# Nanobody mutations at a helix and loop surface of a methyltransferase-related protein

A surface built from helices and loops poses a mixed chemical problem. A binder has to cover exposed nonpolar side chains while leaving the charged and polar groups among them paired or in contact with water. The site considered here, on a methylated-DNA-protein-cysteine methyltransferase related protein from Bacteroidota, is of this kind, and the binder is a 120-residue nanobody (VHH). All structures and binding effects described here are predicted by computation, and none is measured.

Target sequence: MDEIFKKQVWEITKLVPKGKVTSYGAIAKAVGYPNHSRHVGKAMGGCPKDVPAHRVISSSGILSVPEFQKKLEAEGIVVENFRIKDFKKLFWDPMKEL

Starting nanobody: QVQLVESGGGMVQPGGSLRLSCAASGFTFSDYYMSWVRRAPGKGPEWVSVISKDGSTTSYADSVEGRFTISRDNAKNTLYLQMNSLKPEDTALYYCARHDPYLIGDILYWGQGTQVTVSS

Structure prediction before any mutation:
């Protein structure tokens, strides 16, 4: 995986505000590779601790990683039965917000 | 070919127990998050439980927490769901589901399901 791509993914992820979430696809689009959602997911698997990986989730709004659910709840996000409540309201699209 | 084959369903009285199994083949089982999903009559899919690649981290729907236990045996390529204190509302077709390797939360493959019926 390209080191520049990984760093761009991580830097954009750091900009996701507390209490907001984004998707793998939205990050992929923002780094200029809209068809590379899986590469974004791979980059998240090895990210530094200061990258809020828990704020990057499936575009379906399903949250199936237990550690991430705990972190999002600590930020005031309600997760019910593996779904982020008010996902559309809480969605942060880097292409629109930056 | 990815195959997921569920078994262990059946009829049980309220308060009873069942253990579901899912035999996986056609992929490296230990590389994937796995889930149990159920579909009750006339309802859409409901996510029941999820387990991490090595089995160390799990999560459950509120309705089953404390009663159901997800586990996996990576040496046998098998996913399990131990269901205790079963209630009529647990009646459903239960599916074994494999997550995308990188887009966790996205399901690419489902089994055929195994029926669990809880009635007196």
């Amino acid at each position: 995986m390209d080191e520049i791509f990984k760093k761009q993914v991580w830097e954009i992820t750091k900009l996701v505000p507390k209490g907001k979430v984004t998707s793998y696809g939205a990050i992929a689009k923002a780094v200029g590779y809209p068809n590379h959602s899986r590469h974004v997911g791979k980059a998240m698997g090895g990210c530094p601790k200061d990258v809020p990986a828990h704020r990057v989730i499936s575009s379906s709004g399903i949250l199936s990683v237990p550690e991430f659910q705990k972190k999002l709840e600590a930020e005031g996000i309600v997760v019910e039965n593996f779904r982020i409540k008010d996902f559309k309201k809480l969605f942060w699209d880097p292409m629109k917000e930056l | 070919q990815v195959q997921l084959v569920e078994s262990g369903g059946g009829m049980v009285q309220p308060g009873g127990s069942l253990r579901l199994s899912c035999a996986a083949s056609g992929f490296t089982f230990s590389d994937y998050y796995m889930s149990w999903v159920r579909r009750a009559p006339g309802k859409g899919p409901e996510w029941v439980s999820v387990i991490s690649k090595d089995g160390s981290t799990t999560s459950y729907a509120d309705s089953v927490e404390g009663r159901f236990t997800i586990s996996r045996d990576n040496a046998k390529n098998t996913l399990y769901l131990q269901m205790n204190s079963l209630k009529p509302e647990d009646t459903a077709l239960y599916y074994c589901a494999r997550h995308d390797p990188y887009l966790i939360g996205d399901i690419l493959y489902w089994g055929q399901g195994t029926q669990v019926t809880v009635s007196s």

Residues are numbered sequentially along each chain, with no antibody numbering scheme. Each step makes a mutation in the running best, initially the starting nanobody, and compares the variant with it.

## Step 1: L103D

L103D, in the binder's CDR3, reduces predicted binding. Neither the starting design nor the variant has a reliable placement on the target, so contacts cannot explain the result. Aspartate puts a negative charge where there was a hydrocarbon side chain, which may be costly if the position needs to be buried. Leucine stays.

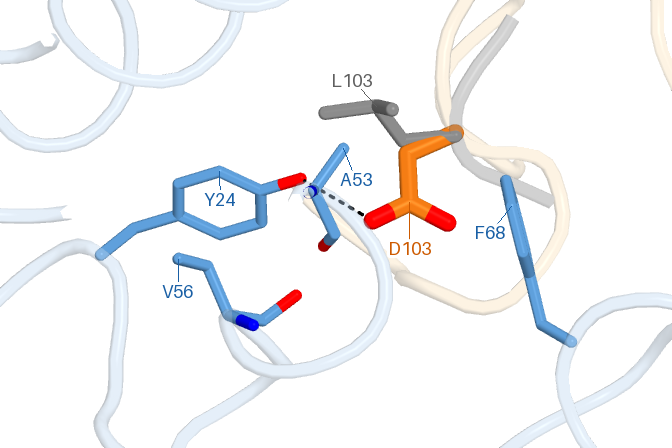
Close-up of L103D with the old binder laid onto the new pose, showing the old side chain in gray, the new one in orange and target residues Y24, A53, V56 and F68 in blue. In every panel, a dashed line is a polar contact in that particular model; the text counts only contacts that most of the models share.

## Step 2: Y102Q

Predicted binding is also reduced by Y102Q, at the neighboring CDR3 position. Glutamine can still form hydrogen bonds but lacks the broad, flat ring of tyrosine. That ring may matter, although the binding geometry is too uncertain in both designs to assign it a partner.

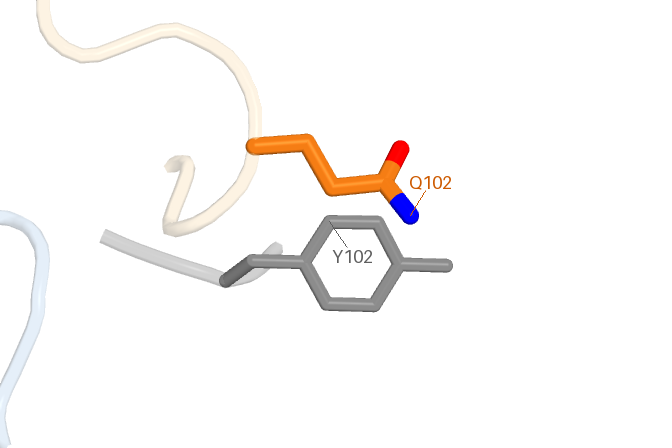
Close-up of Y102Q with the old binder laid onto the new pose and no target residue near enough to be drawn.

## Step 3: G105A

G105A adds a methyl group to CDR3, and predicted binding is reduced. The complex remains poorly defined. Alanine takes more room than glycine and allows fewer backbone conformations, and either difference could be responsible.

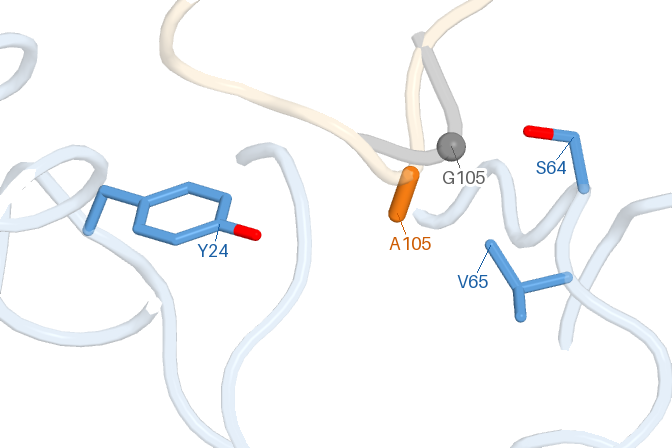
Close-up of G105A with the old binder laid onto the new pose, beside target residues Y24, S64 and V65.

## Step 4: Y33L

In CDR1, Y33L reduces predicted binding. Leucine is hydrophobic but offers neither the aromatic ring nor the hydroxyl of tyrosine. Without a dependable model of either complex, this step cannot distinguish the two losses.

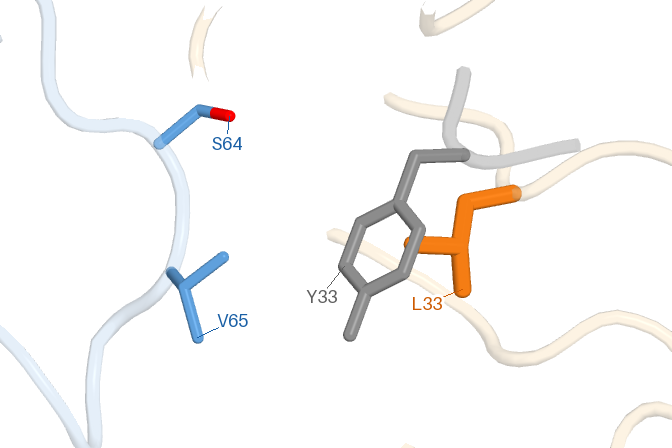
Close-up of Y33L with target residues S64 and V65.

## Step 5: D106Q

With D106Q in CDR3, predicted binding is reduced. The mutation replaces a short, negatively charged side chain with a longer, neutral amide. No trustworthy contacts are available to explain the effect, and the starting design remains the running best.

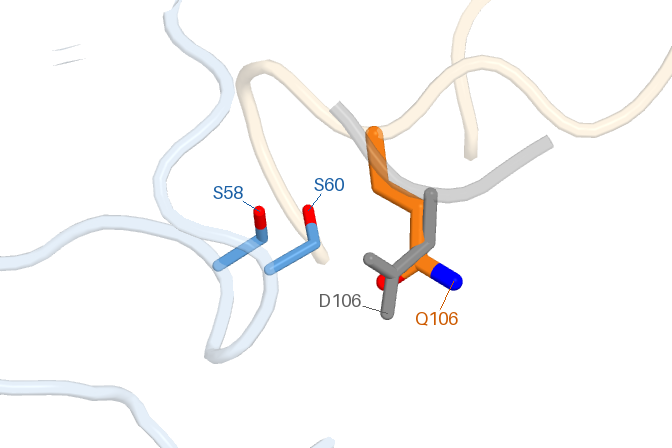
Close-up of D106Q with target residues S58 and S60.

## Step 6: I104P

I104P, also in CDR3, improves predicted binding. Whereas the isoleucine design cannot be placed with confidence, the variant has a defined interface: the backbone of binder P104 forms a hydrogen bond with target S64, and the residue rests against target V65.

Proline restricts the backbone while providing a compact nonpolar surface, so it plausibly holds the loop in a shape that suits this stretch of the target. I104P is carried forward.

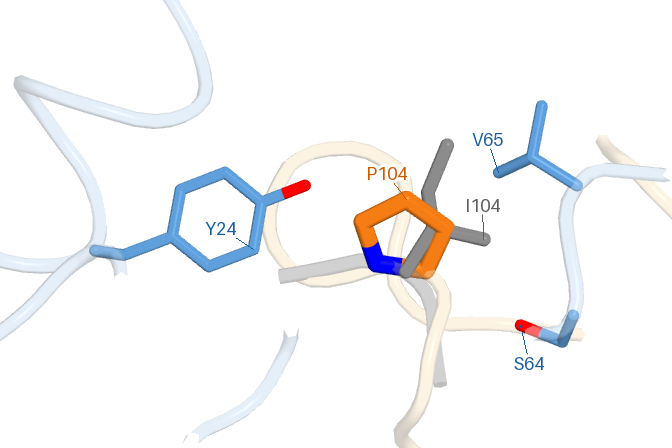
Close-up of I104P with target residues Y24, S64 and V65.

## Step 7: P104W

At the same position, P104W greatly reduces predicted binding. The proline's contacts with target S64 and V65 give way to a complex with no reliable geometry. Isoleucine and tryptophan are both hydrophobic, yet both fare worse than proline, which suggests that small size or backbone restraint counts for more here than nonpolar area. P104 is kept.

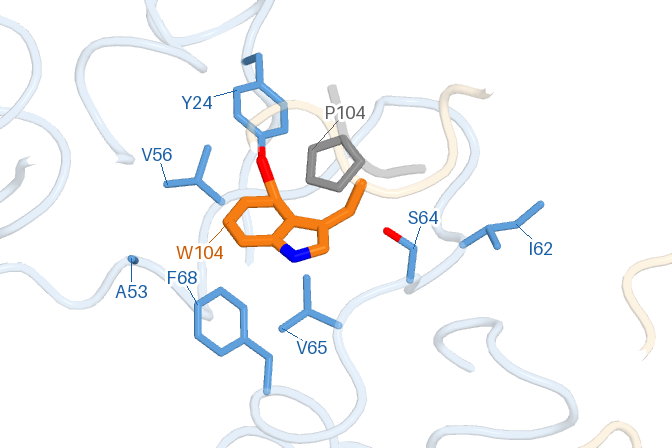
Close-up of P104W with target residues Y24, A53, V56, I62, S64, V65 and F68.

## Step 8: P101Q

Predicted binding is improved by P101Q in CDR3. Neither proline nor glutamine makes a persistent contact with the target here, so direct interactions do not explain the gain. One possibility is that releasing the backbone at this point lets the adjacent loop residues settle more favorably. The running best now carries P101Q/I104P.

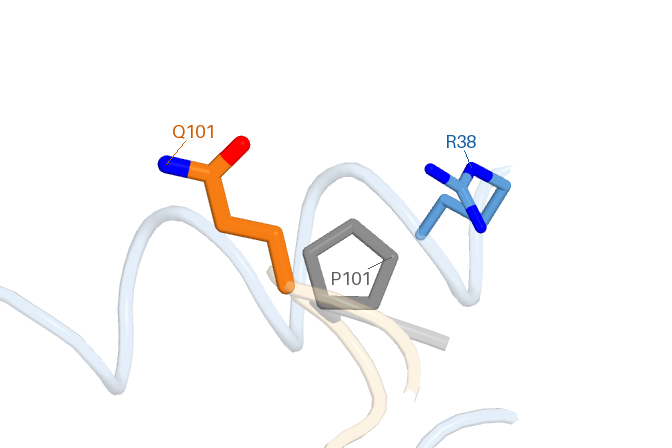
Close-up of P101Q with target residue R38.

## Step 9: S59M

S59M, in CDR2, improves predicted binding. The serine forms a hydrogen bond with target Q69 and touches target F82. Methionine gives up that bond but lies against target L63, P66, Q69 and F82. Elsewhere, the backbone hydrogen bond from binder P104 to target S64, missing from the preceding design, returns, while binder V50 loses its contact with S64.

A long, flexible, nonpolar side chain appears to fit this largely hydrophobic patch well enough to outweigh the lost polar interaction. The running best becomes S59M/P101Q/I104P.

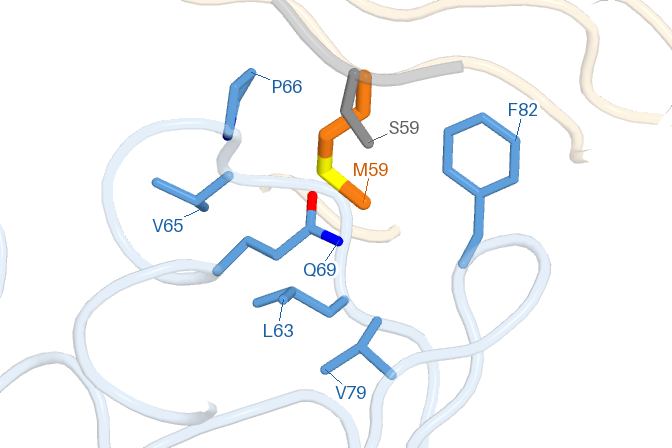
Close-up of S59M with target residues L63, V65, P66, Q69, V79 and F82.

## Step 10: T57Y

T57Y, nearby in CDR2, leaves predicted binding essentially unchanged. Threonine and tyrosine both sit against target P66 and E67. The larger side chain finds no additional partner, which may be why its extra surface brings no benefit. The running best retains T57.

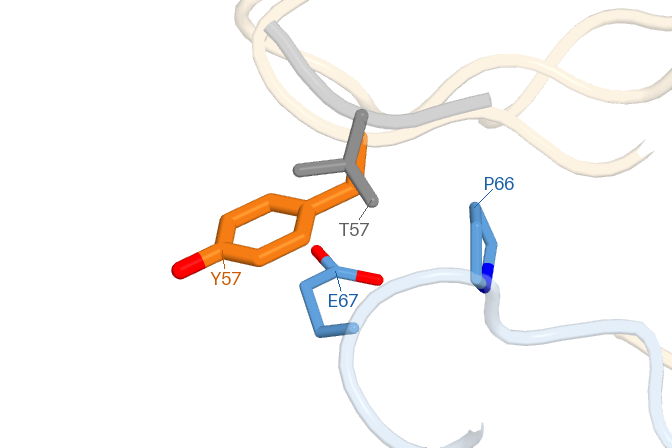
Close-up of T57Y with target residues P66 and E67.

## Step 11: Y102G

Y102G removes a side chain from CDR3, and predicted binding is greatly reduced. In the running best, the tyrosine lies along a target helix at R38, G41 and K42. Glycine loses R38 and only grazes G41 and K42.

A flat ring is well suited to cover the opening that a glycine leaves on a helix surface, and to lean on the long side chains of arginine and lysine. Loss of that coverage is a likely cause, and would also fit the earlier result with glutamine. Y102 stays.

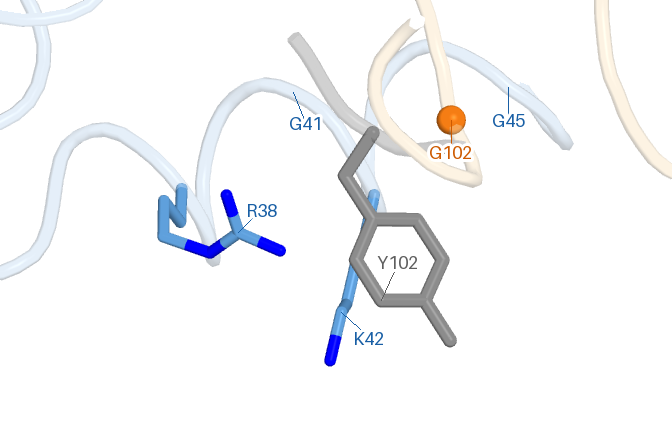
Close-up of Y102G with target residues R38, G41, K42 and G45.

## Step 12: L103I

L103I, in CDR3, reduces predicted binding. Leucine contacts target Y24 and R38, and isoleucine keeps both while adding S37, so no lost partner accounts for the result. Isoleucine branches closer to the backbone and may fit less comfortably or shift the loop. Taken with L103D, this suggests a preference for both the shape and the nonpolar character of leucine, which is retained.

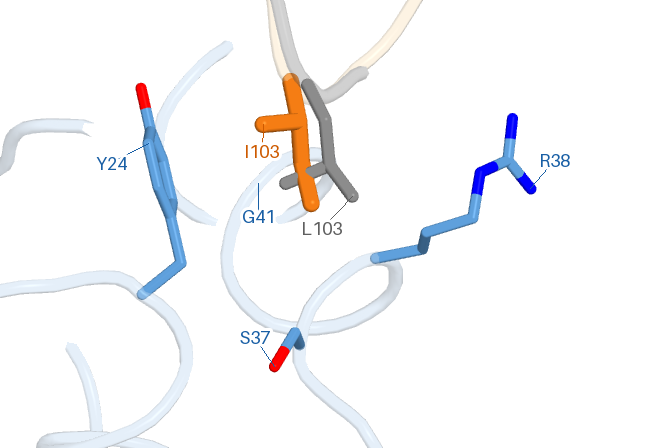
Close-up of L103I with target residues Y24, S37, R38 and G41.

## Step 13: M59F

With M59F in CDR2, predicted binding is reduced. Phenylalanine keeps target Q69 and F82 and reaches V79, but loses L63 and P66. Contacts around target S64 also change: binder V50 and H99 now touch it, while its hydrogen bond with the backbone of binder P104 disappears.

The rigid ring may be unable to follow the patch as methionine does, shifting the neighboring interface as a result. Since serine also fares worse, the position seems to need both reach and flexibility. M59 is kept.

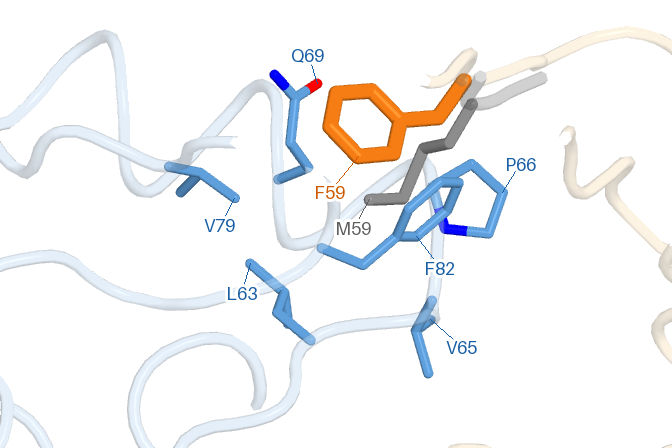
Close-up of M59F with target residues L63, V65, P66, Q69, V79 and F82.

## Step 14: G105P

G105P, in CDR3, greatly reduces predicted binding. The glycine backbone forms a hydrogen bond with target S64, whereas the proline variant cannot be reliably positioned on the target. Proline has no backbone NH to donate, adds bulk and tightly limits the conformation. Alanine retains the NH yet is also unfavorable in the starting design, so limited space or a need for glycine's backbone freedom better explains both results. G105 remains.

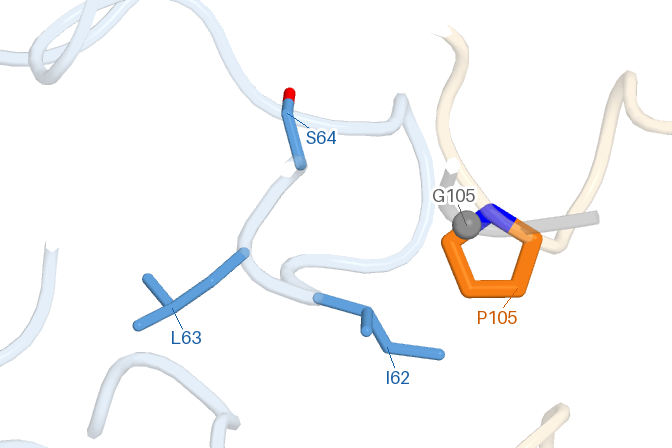
Close-up of G105P with target residues I62, L63 and S64.

## Step 15: Y33F

Predicted binding is reduced by Y33F in CDR1. Both rings lie against target V65, P66 and E67, but only tyrosine forms a hydrogen bond with E67. Because the mutation removes just the hydroxyl and preserves the other contacts, that bond is the probable source of the difference. Leucine, tried earlier, lacks the hydroxyl too. The running best keeps Y33.

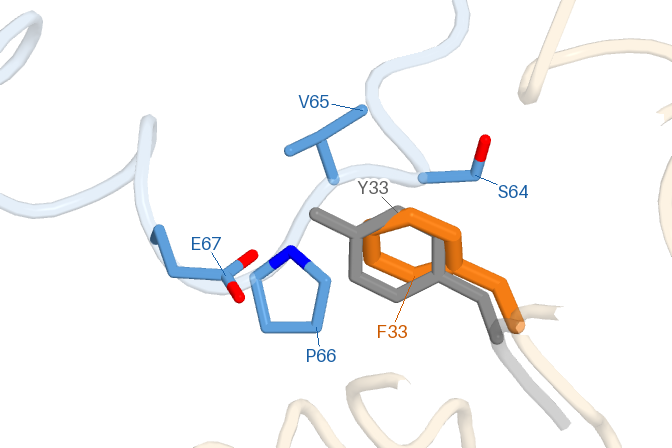
Close-up of Y33F with target residues S64, V65, P66 and E67.

## Step 16: I51V

I51V shortens a CDR2 side chain by one carbon, and predicted binding is about unchanged. Either residue makes only marginal contact with target P66. Binder M59 gains a contact with target S64, with no evident benefit, and the mutation is not carried forward.

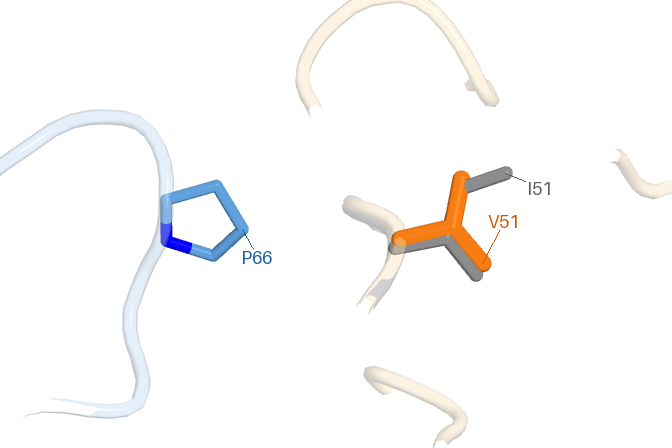
Close-up of I51V with target residue P66.

## Step 17: T58F

T58F, also in CDR2, leaves predicted binding effectively unchanged. Like threonine, phenylalanine merely brushes target P66. Although the binder residues on either side engage the target, this one seems too peripheral for an aromatic ring to help. T58 is retained.

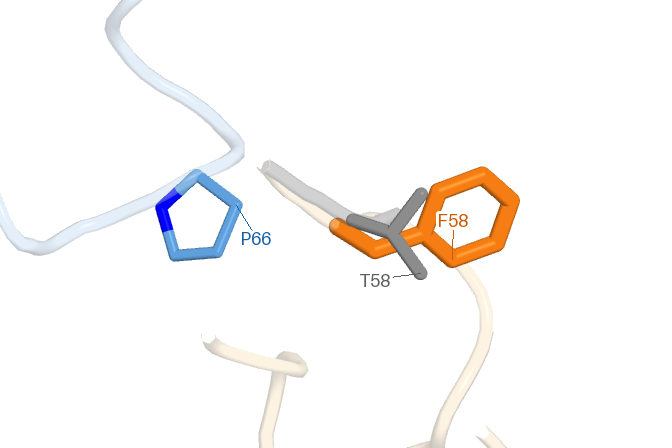
Close-up of T58F with target residue P66.

## The S59M/P101Q/I104P design

The best design overall carries S59M/P101Q/I104P. Its predicted binding is greatly improved over that of the starting nanobody, and its interface is modelled with moderate confidence.

Final nanobody: QVQLVESGGGMVQPGGSLRLSCAASGFTFSDYYMSWVRRAPGKGPEWVSVISKDGSTTMYADSVEGRFTISRDNAKNTLYLQMNSLKPEDTALYYCARHDQYLPGDILYWGQGTQVTVSS

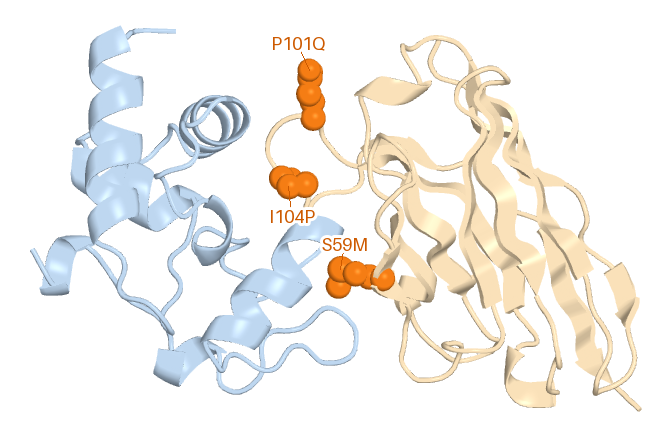
The whole final complex, with the target in pale blue, the binder in pale orange and the side chains changed by S59M/P101Q/I104P as orange spheres.

## What the predictions favor at this site

In CDR3, the predictions favor an aromatic Y102 across target R38, G41 and K42, and L103 against target Y24 and R38. Binder P104 and G105 then present their backbone to target S64, pairing a compact, rigid residue with one that has no side chain. The value of proline depends on its position: it is preferred at 104, fares worse than glutamine at 101 and is strongly disfavored at 105.

In the other loops, they favor a flexible, nonpolar M59 on the patch formed by target L63, P66, Q69 and F82, and Y33, whose ring covers target V65 to E67 while its hydroxyl pairs with E67. Further modelled contacts come from binder D100, in a salt bridge with target R38; V50, against target P66 and F82; framework W47, against target I62, S64 and F82; and framework D62, in a backbone hydrogen bond with target N81. No step tests their importance.

The substitutions tried at binder positions 51, 57 and 58 make little difference, while aspartate is preferred to glutamine at 106 in the starting design, for reasons that remain unclear. The predictions argue against removing the ring at 102 or the hydroxyl at 33, placing a negative charge or an earlier branch at 103, using a rigid ring at 59, and adding bulk at 104 or 105, where the binder's backbone meets the target.